# Reshaping a minibinder against a phage tail assembly protein

The binder covered a patch of helices and loops on a phage tail assembly protein from the FCB group, where nonpolar side chains lay among charged and polar ones. The structures and outcomes described here are computed: plausible forecasts from a model, unconfirmed by measurement.

Target: MEYTLIKPVTKSNGEEIKTVEIRESFTGRDVRTVCNSKGEGDAQVKLVVCATGFSDTFVDNMDARDVNAISKMVKPFFSVGEN

Starting binder: SLEKIVKKYIKKIRKILKKLYKARDDPKEMEKWKKKGRKLLKKYDEFIEKNGFEPSDNQYQIAYIFKHIVMGKPAKFLLNLFSNALGLN

The two are predicted to dock like this:
């Protein structure tokens, strides 16, 4: 799905990013990445990294409102299979 | 059977996860249930190892998330992230 950034981000090549593609499907590896975080803030950053494919550094420099919005958007896509 | 015993363990894990979710804004109550959770996790892990049982993908993921909630630092974040998937609310 697409998400429109509250604050656009400029890449090192000068390209301005106004919208981002948000993943709607996550793997067990993504679950492990988020679960192995160092704390609450790190977990949120790692979730957004998983959701966008951006680097940790890129996500670290995103507007906090955008980081929070993306975190909320992807919550429904985290499921565990039937037991 | 081993499958029935594992299902009972997973049911107990879900019960503790519900308690943790309800307590997520109360550090004292969170620590109480984390301690109970760590004791249960130890018993579960020992049972799985001793019997060579291979949990289903669902059972594995539930136990994996549970481990990081009771042992790790992002407990509140994980409880909120997985609340719907685990049926905690």
């Amino acid at each position: 799905m697409e998400y429109t950034l509250i604050k656009p981000v400029t890449k090192s090549n000068g390209e301005e990013i106004k919208t981002v593609e948000i993943r709607e499907s996550f793997t067990g590896r993504d679950v492990r990445t988020v679960c192995n975080s160092k704390g609450e803030g790190d977990a949120q950053v790692k979730l957004v990294v998983c959701a966008t494919g951006f680097s940790d550094t890129f996500v670290d420099n995103m507007d906090a409102r955008d980081v929070n919005a993306i975190s909320k958007m992807v919550k429904p896509f985290f499921s565990v299979g039937e037991n | 059977s081993l499958e029935k015993i594992v299902k009972k363990y997973i049911k107990k894990i879900r019960k503790i996860l519900k308690k943790l979710y309800k307590a997520r804004d109360d550090p004292k109550e969170m620590e109480k249930w984390k301690k109970k959770g760590r004791k249960l996790l130890k018993k579960y892990d020992e049972f799985i190892e001793k019997n060579g049982f291979e949990p289903s993908d669902n059972q594995y993921q539930i136990a994996y998330i549970f481990k990081h909630i009771v042992m790790g630092k992002p407990a509140k974040f994980l409880l909120n992230l997985f609340s719907n998937a685990l049926g905690l609310n």

The 89-residue binder's third helix lay along target V31, R32, C35 and N36. A short loop crossed target K38 to E40, and the fourth helix met target V34, L47, K75 and F78. Each trial mutated the running best binder and was compared with it.

## Trial 1: K to P at position 73

Binder K73, in the short loop, rested against target K38. Replacing it with proline was computed to be favorable, and the mutation was kept. P73 touched both K38 and G39 of the target, while binder H68 shifted its hydrogen bond from target N36 to the backbone of C35. Proline may have stiffened the loop, and it removed a positive charge beside a target lysine.

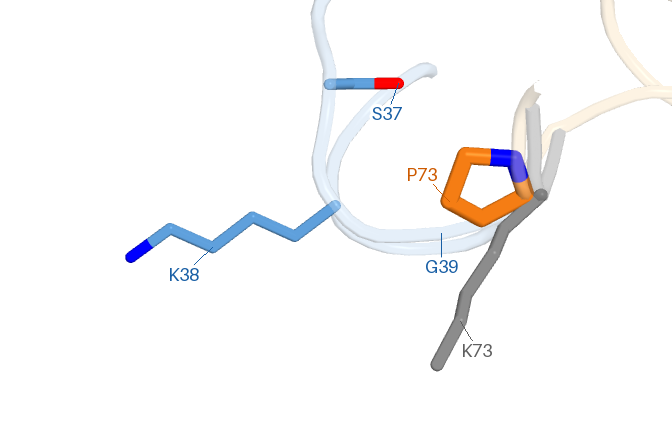
K to P at position 73 is shown near target S37, K38 and G39, with the old side chain gray, the new one orange and the target blue. The close-ups each come from a single predicted structure, whose polar contacts are dashed; the text counts only contacts that most of the models share.

## Trial 2: P to A at position 74

The neighboring binder P74 touched target G39. With alanine there, the modelled interface improved, giving a new running best. A74 reached target E40 as well, although binder A75 lost its backbone hydrogen bond to that residue. A small, less constrained residue perhaps let the loop settle closer.

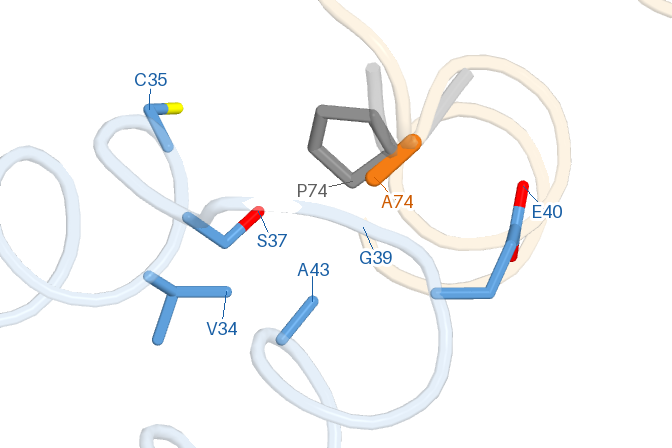
P to A at position 74 is shown with target C35, S37, G39 and E40.

## Trial 3: A to H at position 74, K to R at position 76

Binder A74 lay against target G39 and E40, and the backbone of binder K76 hydrogen-bonded to E40. The pair scored below the running best and was dropped. H74 added hydrogen bonds to target C35 and S37, but binder residues 76 and 77 lost their backbone bonds to target E40, which may have mattered more.

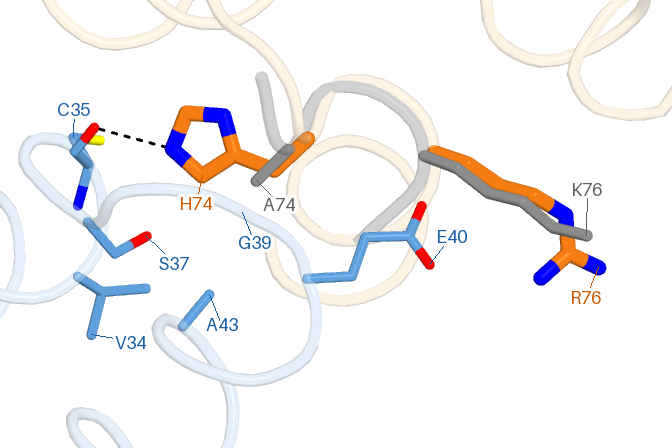
A to H at position 74 and K to R at position 76 appear with target C35, S37 and E40.

## Trial 4: G to N at position 52, N to D at position 84, L to F at position 86

Binder G52 and L86 had no persistent target contact, and N84 grazed target K75. Together the mutations were computed to be favorable, and all were carried forward. Their own contacts hardly changed, leaving the gain unexplained, though attraction between D84 and target K75 was one possibility.

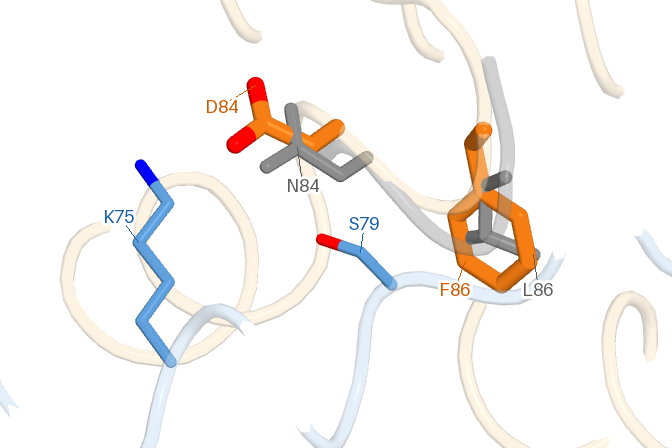
N to D at position 84 and L to F at position 86 appear with target K75 and S79.

## Trial 5: N to D at position 58, L to E at position 81, D to S at position 84

Binder N58 touched target E82, L81 nestled against target L47 and F78, and D84 brushed target K75. The modelled interface deteriorated sharply. E81 lost target F78, and binder S83 lost its hydrogen bond to target K75. Placing a charge among nonpolar residues was a likely cost, though the other mutations could have contributed.

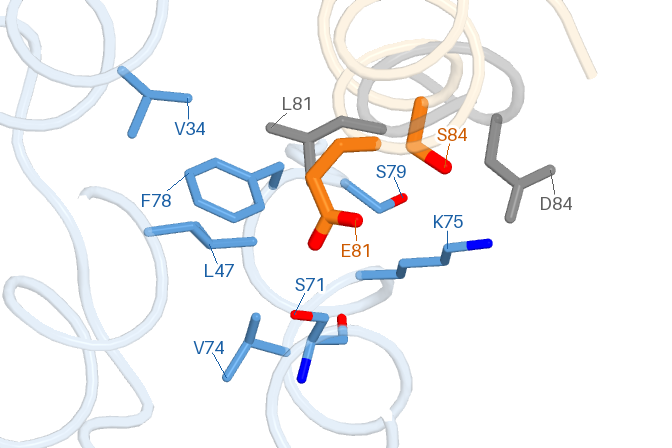
L to E at position 81 and D to S at position 84 appear with target L47, K75, F78 and S79.

## Trial 6: M to Y at position 71

Binder M71, in the third helix, made no lasting target contact. Tyrosine scored about level with it and was not kept. The ring likewise found no partner.

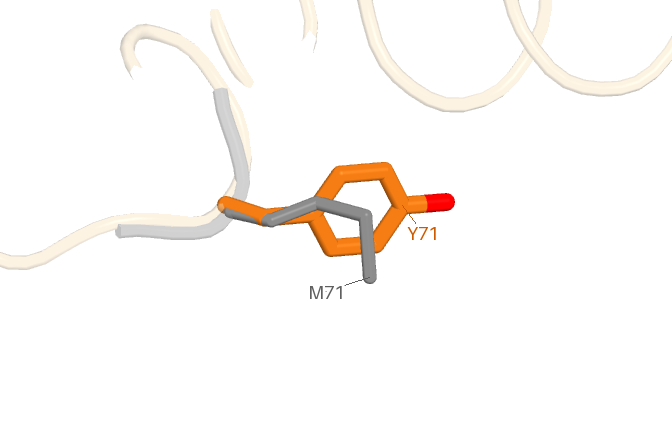
M to Y at position 71 is shown, with no target residue close enough to draw.

## Trial 7: P to I at position 73, A to S at position 85

Binder P73 touched target K38 and G39, and A85 sat against target S79. This variant scored far below the running best. Both residues retained their partners, and S85 even bonded to the backbone of target V80. The contacts did not explain the fall; lost loop rigidity might.

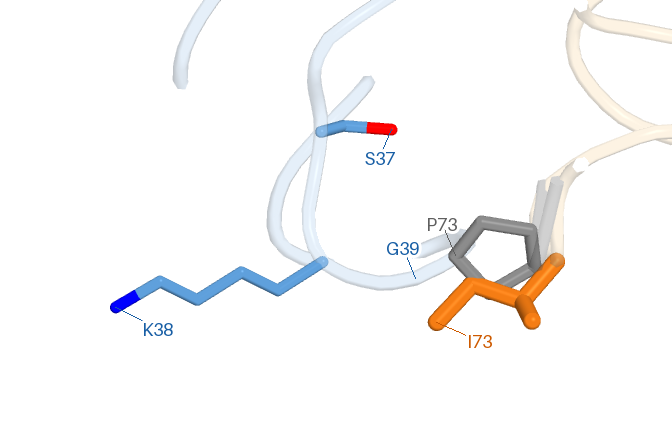
P to I at position 73 is shown beside target S37, K38 and G39.

## Trial 8: N to L at position 80, D to P at position 84

Binder N80 made a backbone hydrogen bond to target K75, which D84 only skimmed. The mutations were computed to be strongly unfavorable. The bond survived and P84 leaned on target K75, but proline lacks a backbone NH and may have distorted the fourth helix.

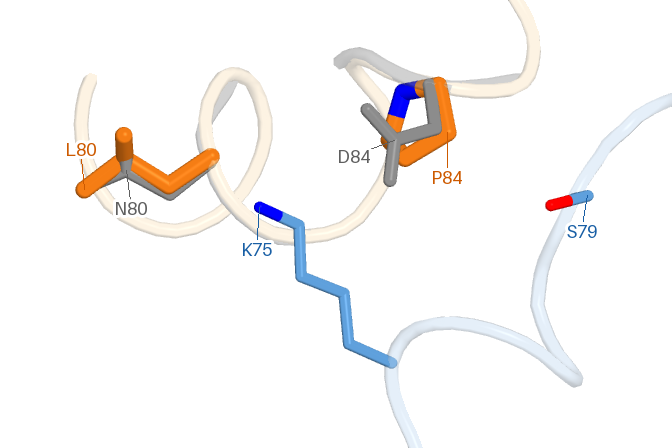
N to L at position 80 and D to P at position 84 appear with target K75 and S79.

## Trial 9: E to K at position 29

Binder E29 lay in the second helix, with no regular target partner. Reversing its charge was computed to be roughly neutral, and the running best stood. K29 also stayed off the interface.

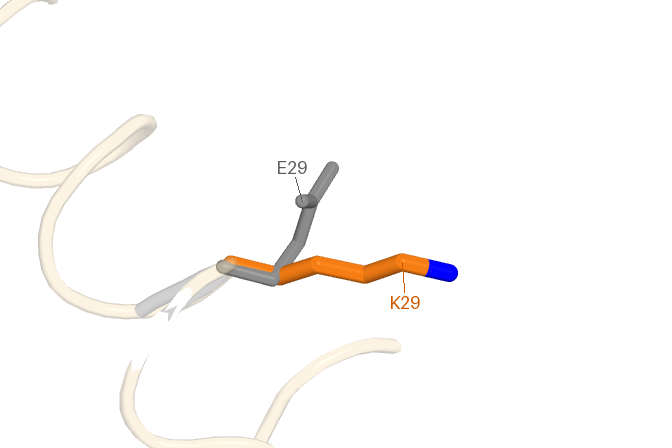
E to K at position 29 is shown, with no target residue within drawing range.

## Trial 10: I to T at position 5

Binder I5, in the first helix, had no stable target contact. Threonine left the modelled interface essentially unchanged and was not adopted. It made no contact either.

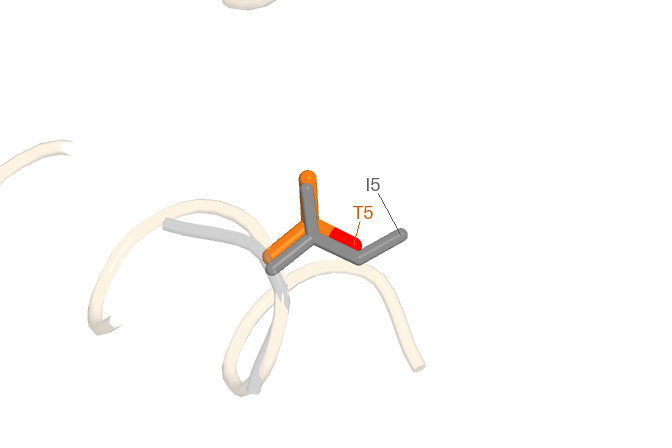
I to T at position 5 is shown, with no target residue near enough to include.

## Trial 11: N to E at position 58

Binder N58 rested on target E82. Glutamate scored about the same, so asparagine stayed. E58 only grazed target E82, suggesting that this contact contributed little.

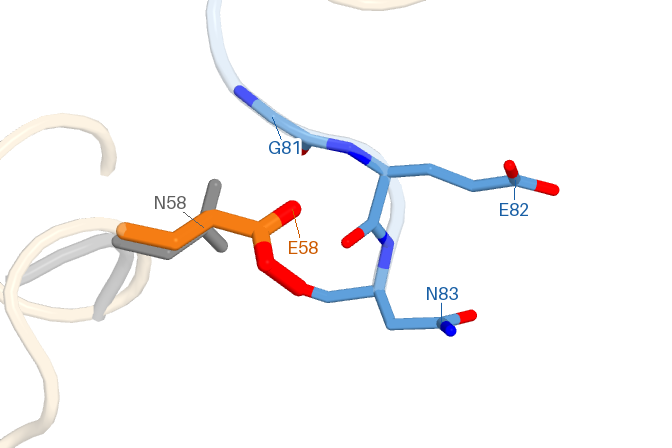
N to E at position 58 is shown with target G81, E82 and N83.

## Trial 12: I to T at position 5, Y to E at position 60

Binder I5 was off the interface, whereas Y60 hydrogen-bonded to target R32. The pair scored above the running best and replaced it. Neither new residue held a target contact, but binder I10 now touched target N83, and binder R14 hydrogen-bonded to N83 and the target's G81 backbone. Since T5 alone had been neutral, E60 was the likelier cause, perhaps through longer-range attraction to target R32 or a small shift in pose.

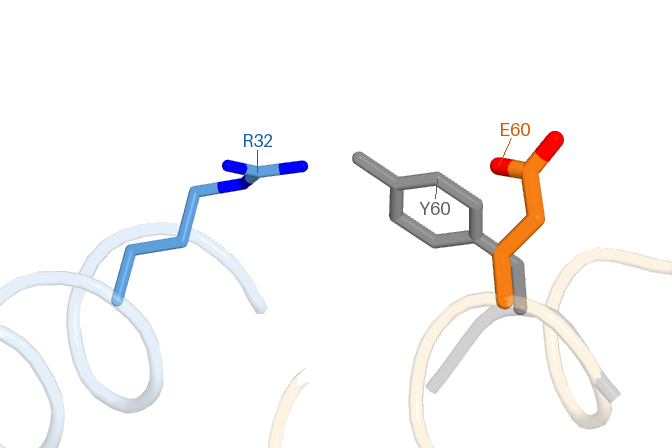
Y to E at position 60 is shown near target R32.

## Trial 13: I to M at position 65, A to R at position 74

Binder I65 met target V31, and A74 adjoined target G39 and E40. The modelled interface deteriorated severely. The binder could no longer be placed reliably, so its new contacts were unknown. Arginine may have been too large for the loop site, but methionine's effect could not be separated.

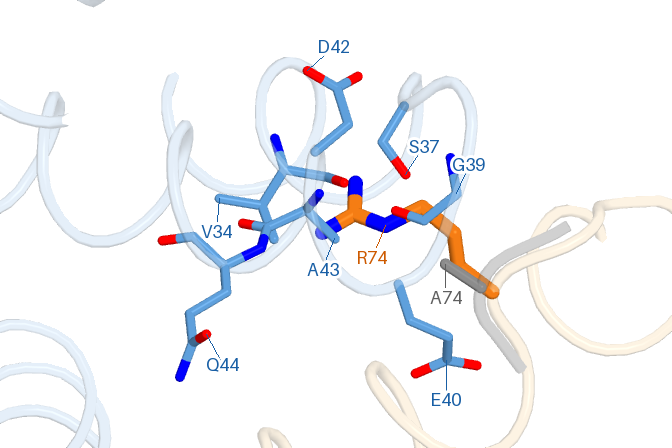
A to R at position 74 is overlaid on the earlier design's pose, near target S37, G39 and E40.

## Trial 14: I to Q at position 10, N to T at position 58, S to W at position 83

Binder I10 touched target N83, N58 touched target G81, and S83 hydrogen-bonded to target K75. The combination was computed to be highly unfavorable. Q10 and W83 lost their partners, T58 merely brushed target N83, and binder R14 let go. These accumulated losses probably explained the decline.

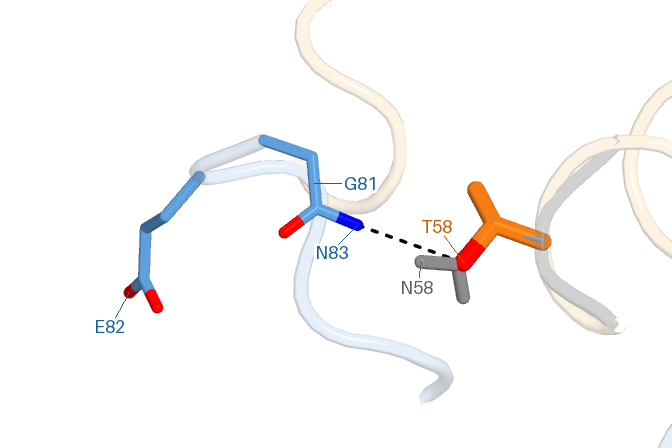
N to T at position 58 is shown with target G81, E82 and N83.

## Trial 15: P to G at position 73, A to V at position 75

Binder P73 covered target K38 and G39, while the A75 backbone bonded to target E40. The modelled interface deteriorated. V75 preserved that bond, but G73 made only glancing contacts. Glycine may have loosened the loop, and valine is also less suited to a helix than alanine.

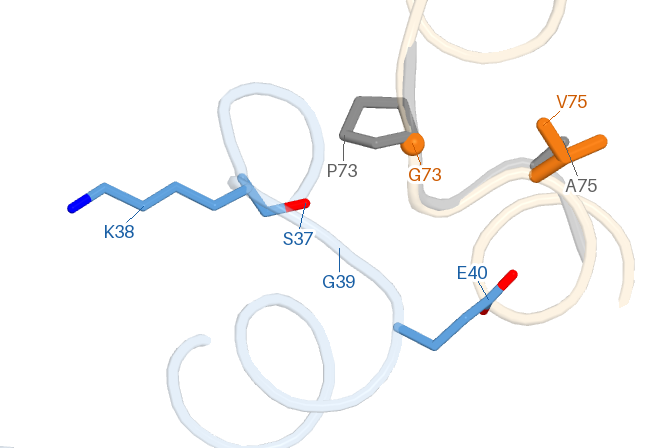
P to G at position 73 and A to V at position 75 appear with target K38, G39 and E40.

## Trial 16: L to F at position 81

Binder L81 sat against target L47 and F78. Phenylalanine scored on a par with leucine and was not retained. It additionally reached target V74 and K75, but binder F77 lost target L47 and binder F82 lost target V31. The larger ring apparently redistributed the packing.

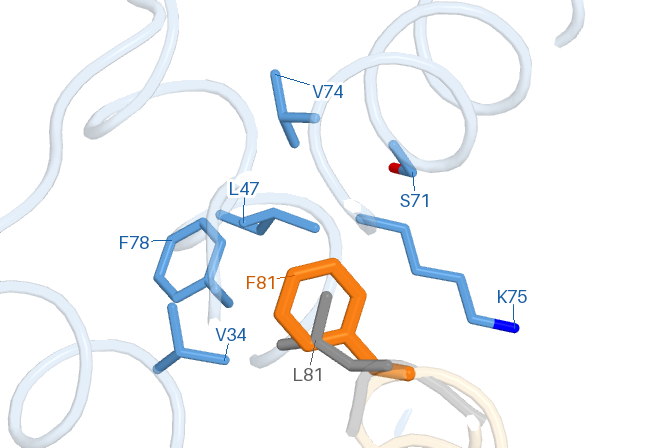
L to F at position 81 is shown among target L47, V74, K75 and F78.

## Trial 17: R to H at position 14, P to D at position 73, L to K at position 81

Binder R14 bonded to target G81 and N83, P73 touched target K38 and G39, and L81 met target L47 and F78. The variant scored far below the running best. H14 lost contact, D73 scarcely reached the target, and K81 brought charge into the nonpolar patch while bonding to the target's S71 backbone. Any of the three could have been costly.

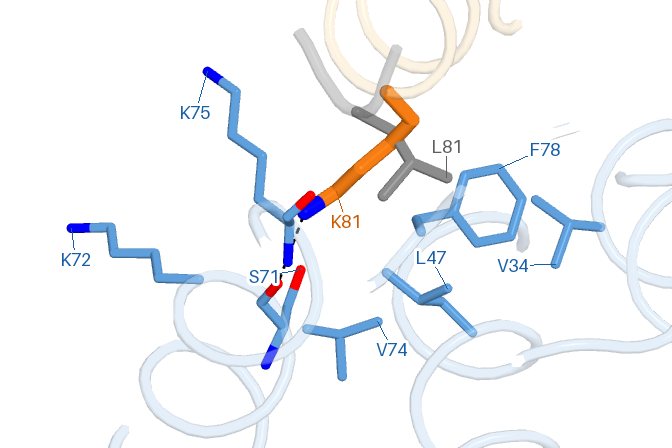
L to K at position 81 is shown with target L47, S71 and F78.

## Trial 18: Y to N at position 64, L to Q at position 81

Binder Y64 lay across target R32 and C35, and L81 against target L47 and F78. The modelled interface deteriorated greatly. N64 hardly reached its partners, and Q81 gave up target F78 while gaining a backbone bond to target S71. Polar replacements seemed unable to make up for the lost packing.

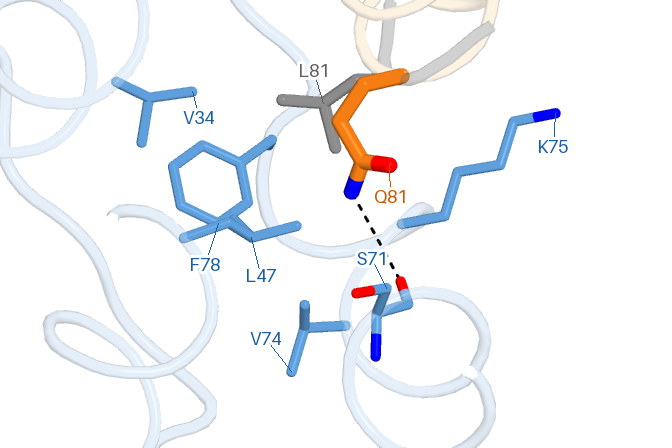
L to Q at position 81 is shown beside target L47, S71 and F78.

## Trial 19: I to T at position 65, P to A at position 73, A to S at position 74

Binder I65 touched target V31, while P73 and A74 spanned target K38 to E40. The set was computed to be very unfavorable. S74 gained hydrogen bonds to target S37 and G39, but T65 left target V31 for C35, A73 lost target G39, and binder R14 lost its bonds. Poorer packing probably outweighed the new polar contacts.

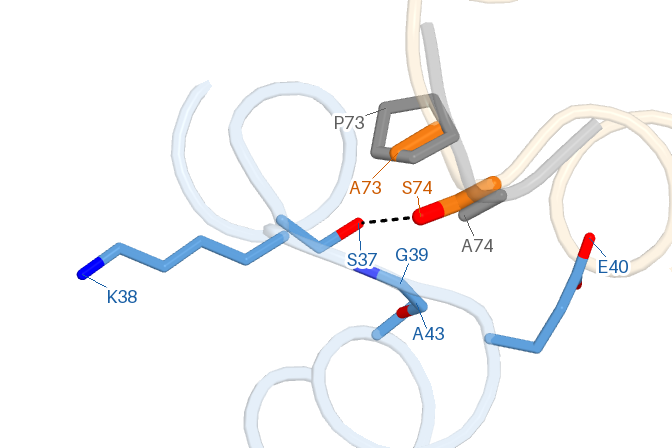
A to S at position 74 and P to A at position 73 appear with target S37, K38, G39 and E40.

## The resulting design

The best design came from trial 12. It carried T5, N52, E60, P73, A74, D84 and F86, scored far above the start, and had a confidently predicted interface.

Final binder: SLEKTVKKYIKKIRKILKKLYKARDDPKEMEKWKKKGRKLLKKYDEFIEKNNFEPSDNQEQIAYIFKHIVMGPAAKFLLNLFSDAFGLN

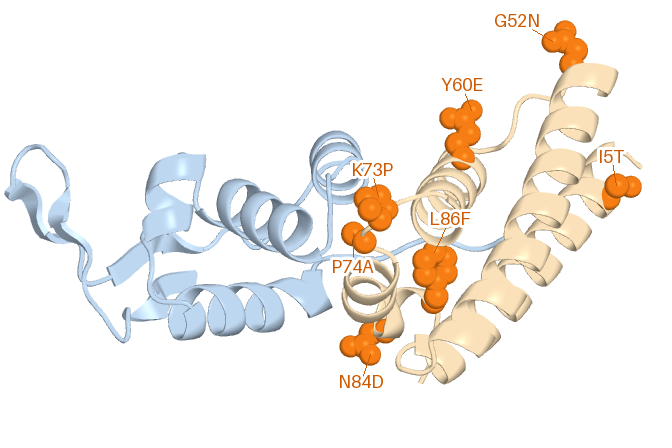
The final complex shows the target in pale blue, the binder in pale orange and the changed side chains as orange spheres.

## What this target wants from a binder

The predictions favored a nonpolar core: binder I65, F77, L78, L81 and F82 against target V31, V34, L47 and F78, with aromatic Y64 over target R32 and C35. Position 81 accepted leucine or phenylalanine, whereas every variant with a polar or charged residue there fared much worse, always alongside other mutations.

Against target K38 to E40, they favored rigid P73 and small A74, followed by backbone hydrogen bonds from binder residues 75 to 77 to target E40. At the edges, the best model used binder H68 to bond to target C35, S83 to target K75, and R14 to target G81 and N83. Acidic residues at binder positions 60 and 84 accompanied gains, though neither was tested alone.

The combined trials argued for avoiding bulk at binder position 74, replacement of P73, proline within the fourth helix, and extra hydrogen bonds bought at the expense of nonpolar packing.